A nanobody against a putative ribosomal subunit interface protein from Sutterellaceae

The binder covers a stretch of β-strands on this Sutterellaceae protein, together with adjoining loops and a small patch of helix. The surface offers backbone hydrogen-bonding groups, nonpolar side chains and several glutamates. All structures here are computed, and every effect on binding is a prediction drawn from them, not a measurement.

Target sequence: MPLQIVFHGINRSPAVETAVQKEVEGLKRFDNQLGPCKVTVTQEGHQTIGAFTVQVTLTASGHEVVVSRSNMDVMAAINEVFDVVRRSVKEEADKRRHH

Starting nanobody: EVQLVESGGGVVQPGGSLRLSCAASGFTISDHIMYWYRQAAGIERELIARINRDGSTGHVDSVKGRFTISRDNSENTMYLQMNSLRAEDTGLYYCAKDNHSFNVRPKKIWGQGTLVTVSS

This is the structural model for those sequences.
């Protein structure tokens, strides 16, 4: 599963990249039909008061999963968005089994 | 459908006050980080204030002490109290919602804006 990590309006962060890579690798446990994954990290319009938004786009069992979460703490945004992504990936895998 | 409607703009003298409102529908404002932006003629929209899900706030230095963001969750409405207005505060004021989404391609949602004119 290819992974692309994009930073908009902020500098690349090895700590953020590592956290995202670990989360994406963990998704493989739930579904072996994962498509390409794109993760975008953006800071809202002002570096002092703008929140970070983490968006994850991937294909799971033939369906597109798009989730974004915003938090003033970028690591919290990563945790929040991947909590939702994991549930979505599991749901799509379960639907495929029962279809 | 998600909608944001700004109101409360007008013409005011320097030193005056206005209170802007942002009525939200299609979502609960306390579940999101909410923003005020403004746009003067010929320049890009600038972020000026934020209110977090927990109610804590932030303001850019150019408005700190003069503008106060707030919300009323029972009315699903956000406010911007603007005091000590200056000519440079003239512009179109927009509220905005964060990009909190699930299984929908996220996009920025803007209202139509409300015009504030500070002139004598």
């Amino acid at each position: 599963m290819p992974l692309q990590i994009v930073f908009h309006g902020i500098n690349r962060s090895p700590a953020v990249e590592t956290a995202v890579q670990k989360e994406v690798e963990g998704l493989k446990r739930f579904d072996n039909q994962l498509g390409p994954c794109k993760v975008t990290v953006t800071q809202e319009g002002h570096q002092t008061i703008g929140a970070f938004t983490v968006q994850v786009t991937l294909t799971a069992s033939g369906h597109e999963v798009v989730v974004s979460r915003s938090n003033m703490d970028v690591m919290a945004a990563i945790n929040e968005v991947f909590d939702v992504v994991r549930r979505s990936v599991k749901e799509e895998a379960d639907k495929r089994r029962h279809h | 459908e998600v909608q944001l409607v700004e109101s409360g703009g007008g013409v005011v003298q320097p030193g005056g006050s206005l209170r802007l409102s942002c009525a939200a529908s299609g979502f609960t404002i306390s579940d999101h980080i909410m923003y005020w932006y403004r746009q003067a003629a010929g320049i890009e929209r600038e972020l000026i204030a934020r209110i977090n899900r927990d109610g804590s706030t932030g303001h850019v230095d150019s408005v700190k002490g003069r503008f106060t963001i707030s919300r009323d969750n029972s009315e699903n409405t956000m406010y911007l109290q603007m005091n000590s207005l200056r000519a440079e505060d003239t512009g179109l004021y927009y509220c905005a919602k964060d990009n909190h989404s699930f299984n929908v391609r996220p996009k920025k949602i803007w209202g139509q804006g409300t015009l504030v004119t500070v002139s004598s």

Numbering runs sequentially along each chain and follows no antibody scheme. Each step changes the template, meaning the best binder so far, and residues belong to the binder unless assigned to the target.

1. After N99D and N103Y in CDR3, the binder shows a large predicted loss in affinity. In the template, the backbones of N99 and N103 hydrogen-bond to target S68 and V66, respectively. The variant has no reliable pose; added charge or bulk may disturb this pairing with the target strand.

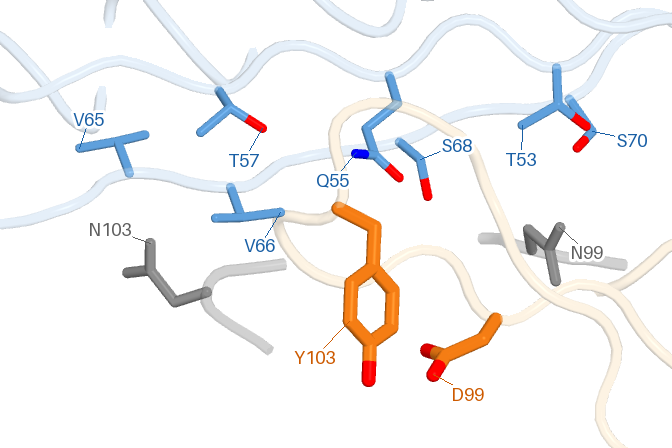
N99D and N103Y overlaid on the template pose near target V66 and S68, with old side chains gray, new ones orange and target residues blue. In every panel, a dashed line is a polar contact in that particular model; the text follows the consensus of the predictions, so the two can differ.

2. For D98H and F102S in CDR3, the prediction is much weaker binding. D98 rests against target S70, and F102 against target V67, V84 and S88. Serine would leave that largely nonpolar patch uncovered, but the variant cannot be placed with confidence and either change may be responsible.

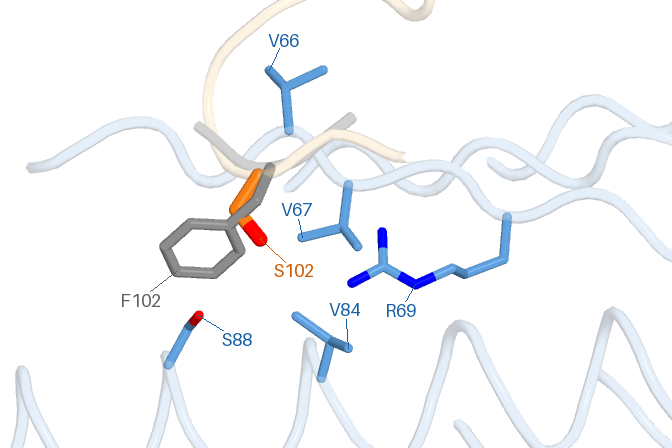
F102S beside target V67, V84 and S88.

3. Swapped into the template, I33E in CDR1 and R50V in CDR2 severely impair modeled binding. I33 lies against target S70 and N71, while R50 hydrogen-bonds to the backbone of target I49 and touches target M72. No dependable pose emerges. A valine side chain cannot supply that bond, and glutamate may be costly to bury.

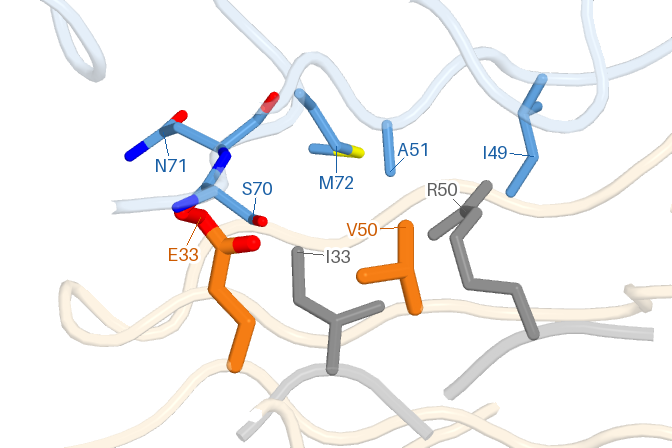
I33E and R50V near target I49, S70, N71 and M72.

4. After Y35K in CDR1 and F102Q in CDR3, affinity is expected to fall sharply. Y35 contacts target E44 and hydrogen-bonds to the backbone of target A51. Both changes trade a packed aromatic ring for a flexible polar chain, which plausibly explains why the binding geometry becomes uncertain.

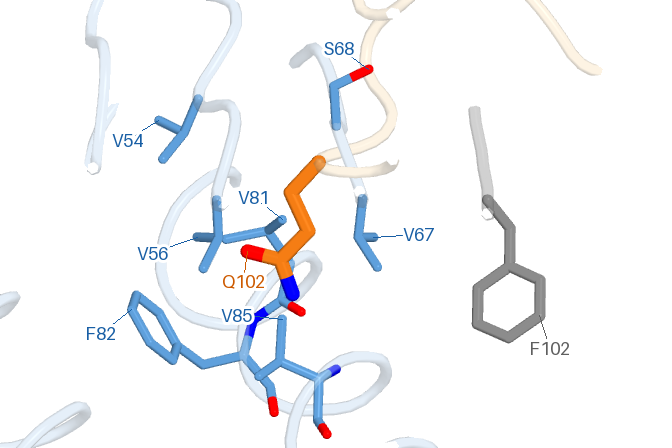
F102Q overlaid on the template pose, with target V67, S68, V81 and V85.

5. For G58N in CDR2, the prediction is stronger binding. Glycine only grazes target I49, whereas asparagine packs against it, probably giving this loop better support. Framework Y37 and L47 gain hydrogen bonds to target G45 and Q47, respectively, while L47 and V60 lose their packing with target H46, and R50 with target M72. G58N is carried forward.

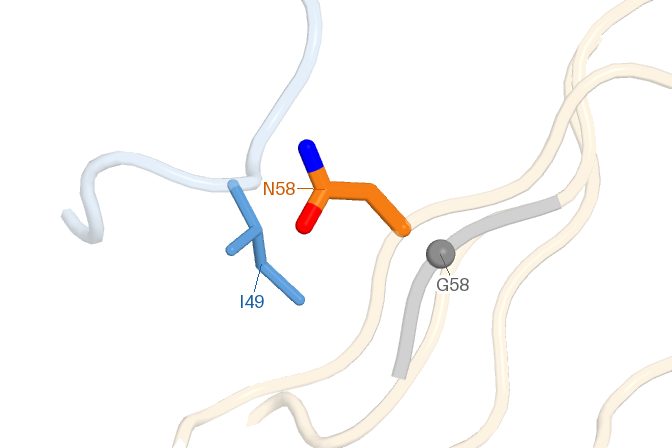
G58N beside target I49.

6. Introduced together, N52I in CDR2 with F102L and V104F in CDR3 greatly weaken predicted binding. N52 and V104 only brush target M72 and V66, respectively, so F102 has the most contact to lose. Leucine may fill its site less well, though an unreliable pose leaves the cause open.

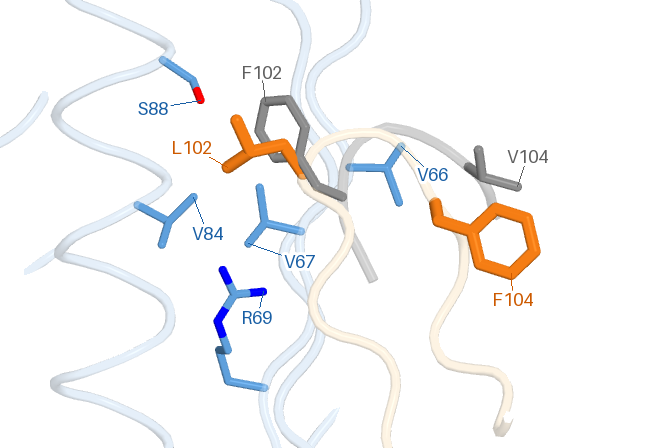
F102L and V104F near target V66, V67, V84 and S88.

7. After Y35H, N99T and F102L, computed affinity drops far below the template's. Y35 still rests on target E44, while N99 now only skims target T53, S68 and S70. Smaller side chains at 35 and 102 may loosen the packing, but the new contacts cannot be assigned.

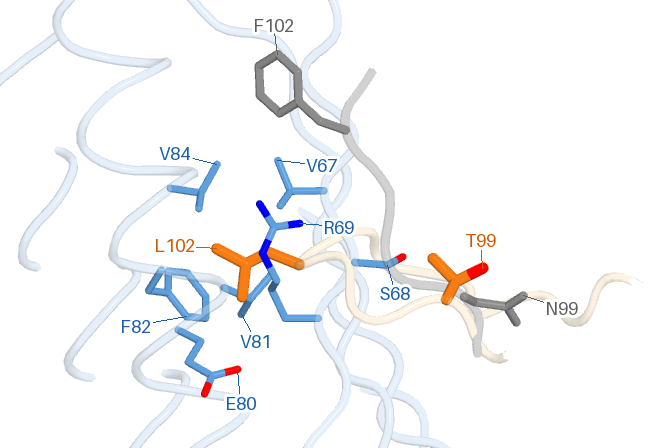
F102L and N99T overlaid on the template pose near target V67, S68 and V84.

8. For N99S, F102L and K108N, all in CDR3, the prediction is greatly reduced binding. K108 forms a salt bridge with target E44 that neutral asparagine cannot reproduce. This may compound the loss of the F102 ring, although the model settles on no clear arrangement.

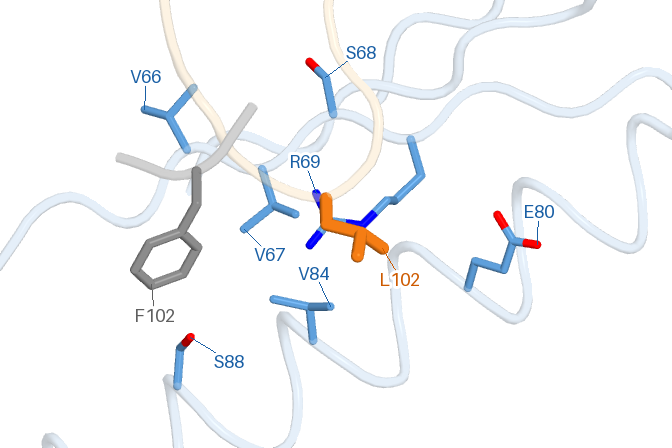
F102L overlaid on the template pose near target V67, V84 and S88.

9. Placed in the template, Y35N in CDR1 and D54V in CDR2 strongly impair predicted binding. D54 scarcely reaches target M72, so removing the Y35 ring from target E44 is the more obvious suspect. Without a trustworthy pose, an effect of valine on CDR2 remains possible.

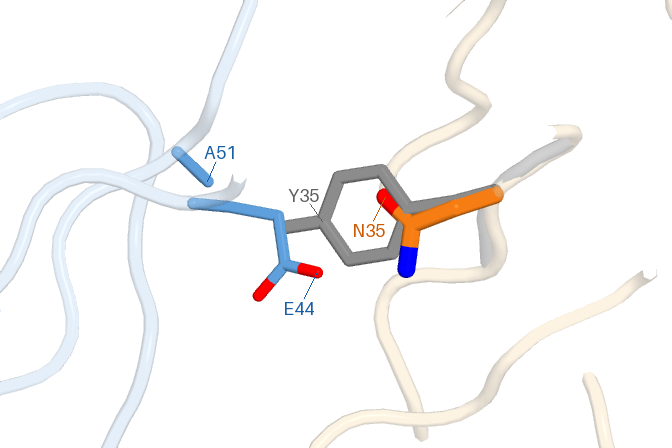
Y35N overlaid on the template pose beside target E44 and A51.

10. After S101G, N103W and V104I in CDR3, a large loss in affinity is expected. S101 and N103 pair backbone to backbone with target S68 and V66, and the N103 side chain also bonds to the backbone of target V66. The variant's placement is uncertain; flexible glycine or bulky tryptophan could upset this pairing.

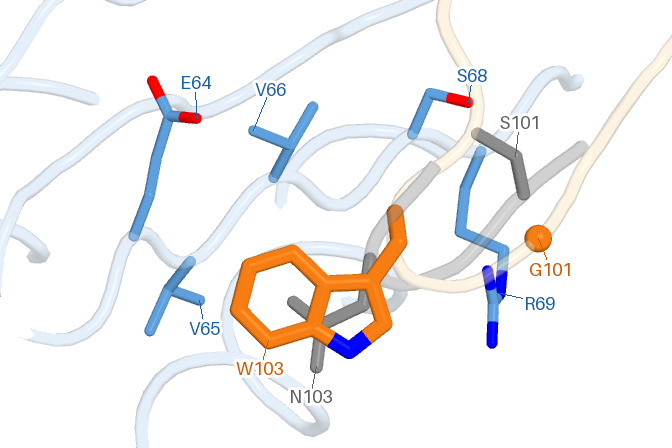
N103W and S101G along target V65, V66, S68 and R69.

11. For Y35F and N103H, the calculation gives much poorer binding. Phenylalanine keeps the ring that meets target E44 but lacks the hydroxyl, while histidine replaces the amide that bonds to target V66. No convincing complex results, and the two effects cannot be separated.

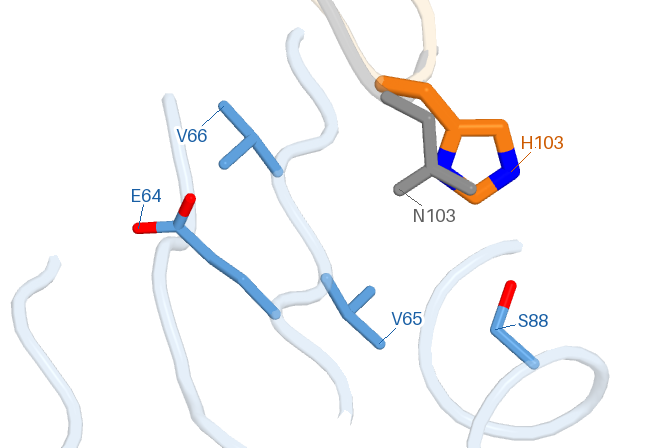
N103H near target E64, V65 and V66.

12. Swapped in alone, N103Q severely weakens modeled binding. Glutamine keeps the amide but adds a methylene, and the binder no longer has a well-defined pose. Asparagine's length probably suits the bond to the backbone of target V66, consistent with the losses that accompany tyrosine, tryptophan and histidine here.

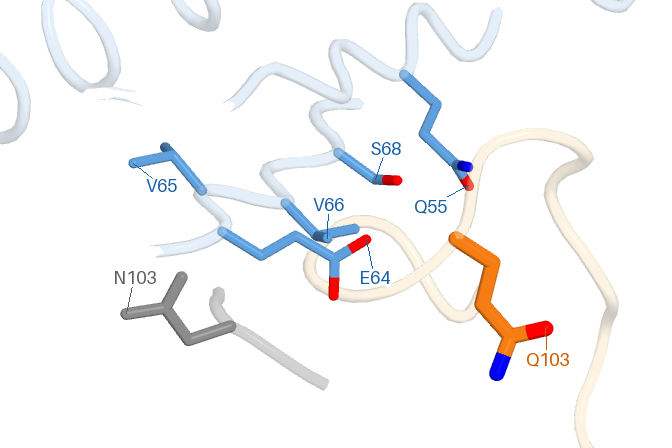
N103Q overlaid on the template pose near target E64, V65 and V66.

13. After R105P in CDR3, the binder shows a steep predicted loss in affinity. Proline removes the salt bridge to target E64 and restricts the backbone. The loop in this template may accommodate that poorly, but the pose is too uncertain to establish why.

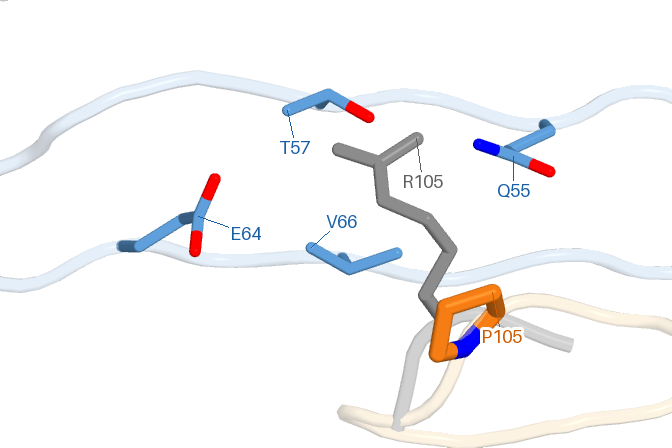
R105P near target Q55, E64 and V66.

14. For R50T and N99H, the prediction is far weaker binding. Threonine is probably too short to bond to the backbone of target I49, as with valine in step 3. Histidine also adds bulk near the target strand, and no credible pose distinguishes these explanations.

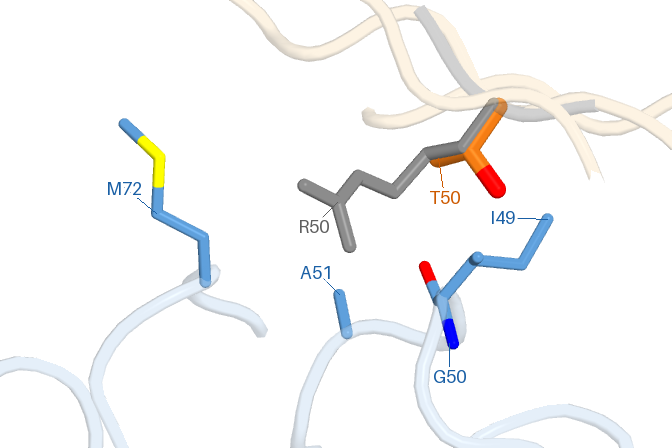
R50T overlaid on the template pose beside target I49, G50 and A51.

15. Brought into the template, I33F and N99D sharply reduce computed binding. I33 fits against target A51, S70 and N71, where a phenyl ring may be too large. N99D also features in the loss at step 1, however, and the variant's contacts remain unresolved.

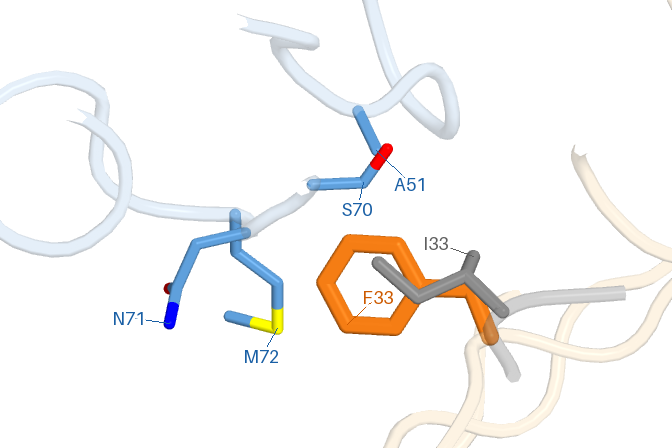
I33F among target A51, S70, N71 and M72.

16. After S101Q, predicted affinity falls far short of the template's. S101 bonds to target S68 and R69 through its backbone, which glutamine could in principle also do. The contacts therefore do not explain the loss, and the variant offers no reliable pose to inspect.

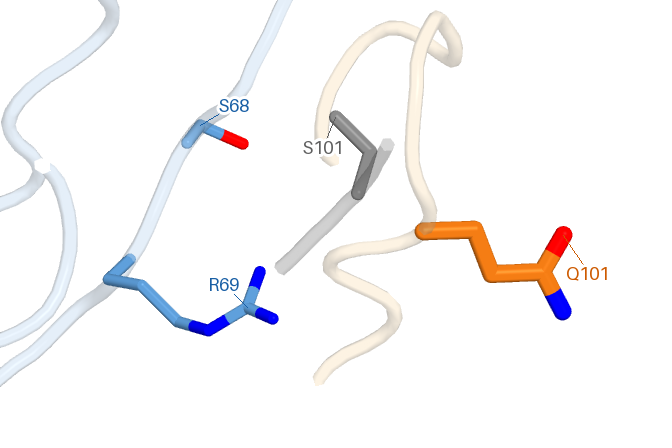
S101Q beside target S68 and R69.

17. For H59M in CDR2 and P106Q in CDR3, the prediction is enhanced binding. Position 59 only grazes target I49 before and after, and Q106 gives up proline's packing on target Q55 and V66. Elsewhere, R50 gains a bond to the backbone of target G50, the H100 backbone bonds to target R69, and F102 meets target V65. Y35 loses its packing on target E44, and the hydrogen bonds gained in step 5 disappear. The benefit seems indirect, perhaps from CDR3 resettling. Both changes are carried forward.

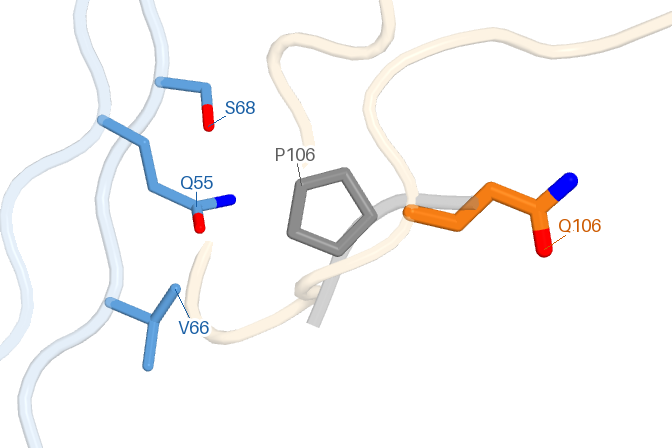
P106Q near target Q55, V66 and S68.

18. Swapped into this template, S101Q, R105P and Q106A boost predicted binding. The A106 backbone bonds to target Q55, as that of R105 does in the template, while P105 gives up the salt bridge to target E64 and makes only glancing contacts. Position 101 has no stable contact before or after. H100 gains bonds to target S68, and V60 packs against target Q47. Lost are D98 packing on target S70, the H100 backbone bond to target R69, and an N103 bond to target E64. Since S101Q and R105P each fare badly alone on the earlier template, their effects appear to depend on context, possibly the replacement of P106. All three changes are kept.

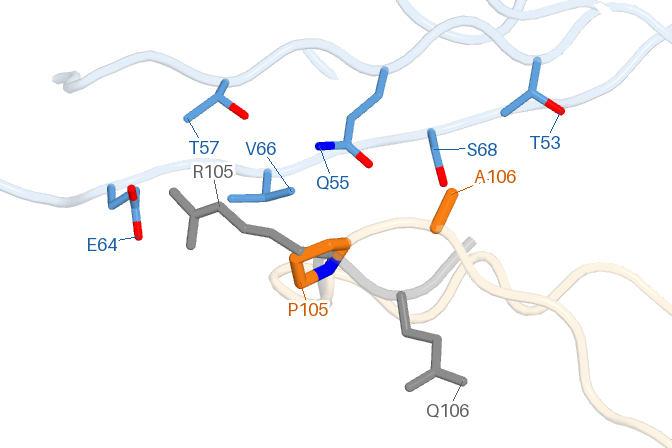
R105P and Q106A near target Q55, E64 and V66.

The best design overall comes from step 18. It differs from the start by G58N, H59M, S101Q, R105P and P106A, and has far better predicted binding and a confidently modeled interface.

Final nanobody: EVQLVESGGGVVQPGGSLRLSCAASGFTISDHIMYWYRQAAGIERELIARINRDGSTNMVDSVKGRFTISRDNSENTMYLQMNSLRAEDTGLYYCAKDNHQFNVPAKKIWGQGTLVTVSS

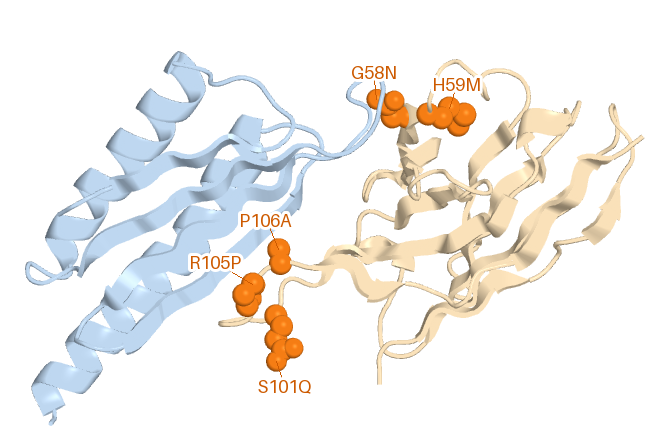
The final complex, with the target pale blue, the binder pale orange and side chains that differ from the start as orange spheres.

The predictions favor a binder whose CDR3 hydrogen-bonds along the target strand from V66 to S70. Asparagine at 103 has the clearest support, since even glutamine is poorly tolerated. Polar H100 and D98 bond farther along that strand, and aromatic F102 covers target V67 and S88. Beside them, compact, nonpolar I33 fits against target A51, S70 and N71.

Around this core, the models place complementary partners at the target's glutamates: K108 and Y37 at target E44, and R53 at target E80. The target loop around I49 is held by the long hydrogen-bond donor R50 and by packing from L47, V60 and N58, where asparagine is favored over glycine.

The predictions argue against enlarging N103 and, less directly, against replacing I33, Y35, R50, N99, F102 or K108, whose changes are tested only in combination. Q101 and P105 are favored only together, in a design that also carries M59 and A106, so changes in this part of CDR3 are best judged as a set.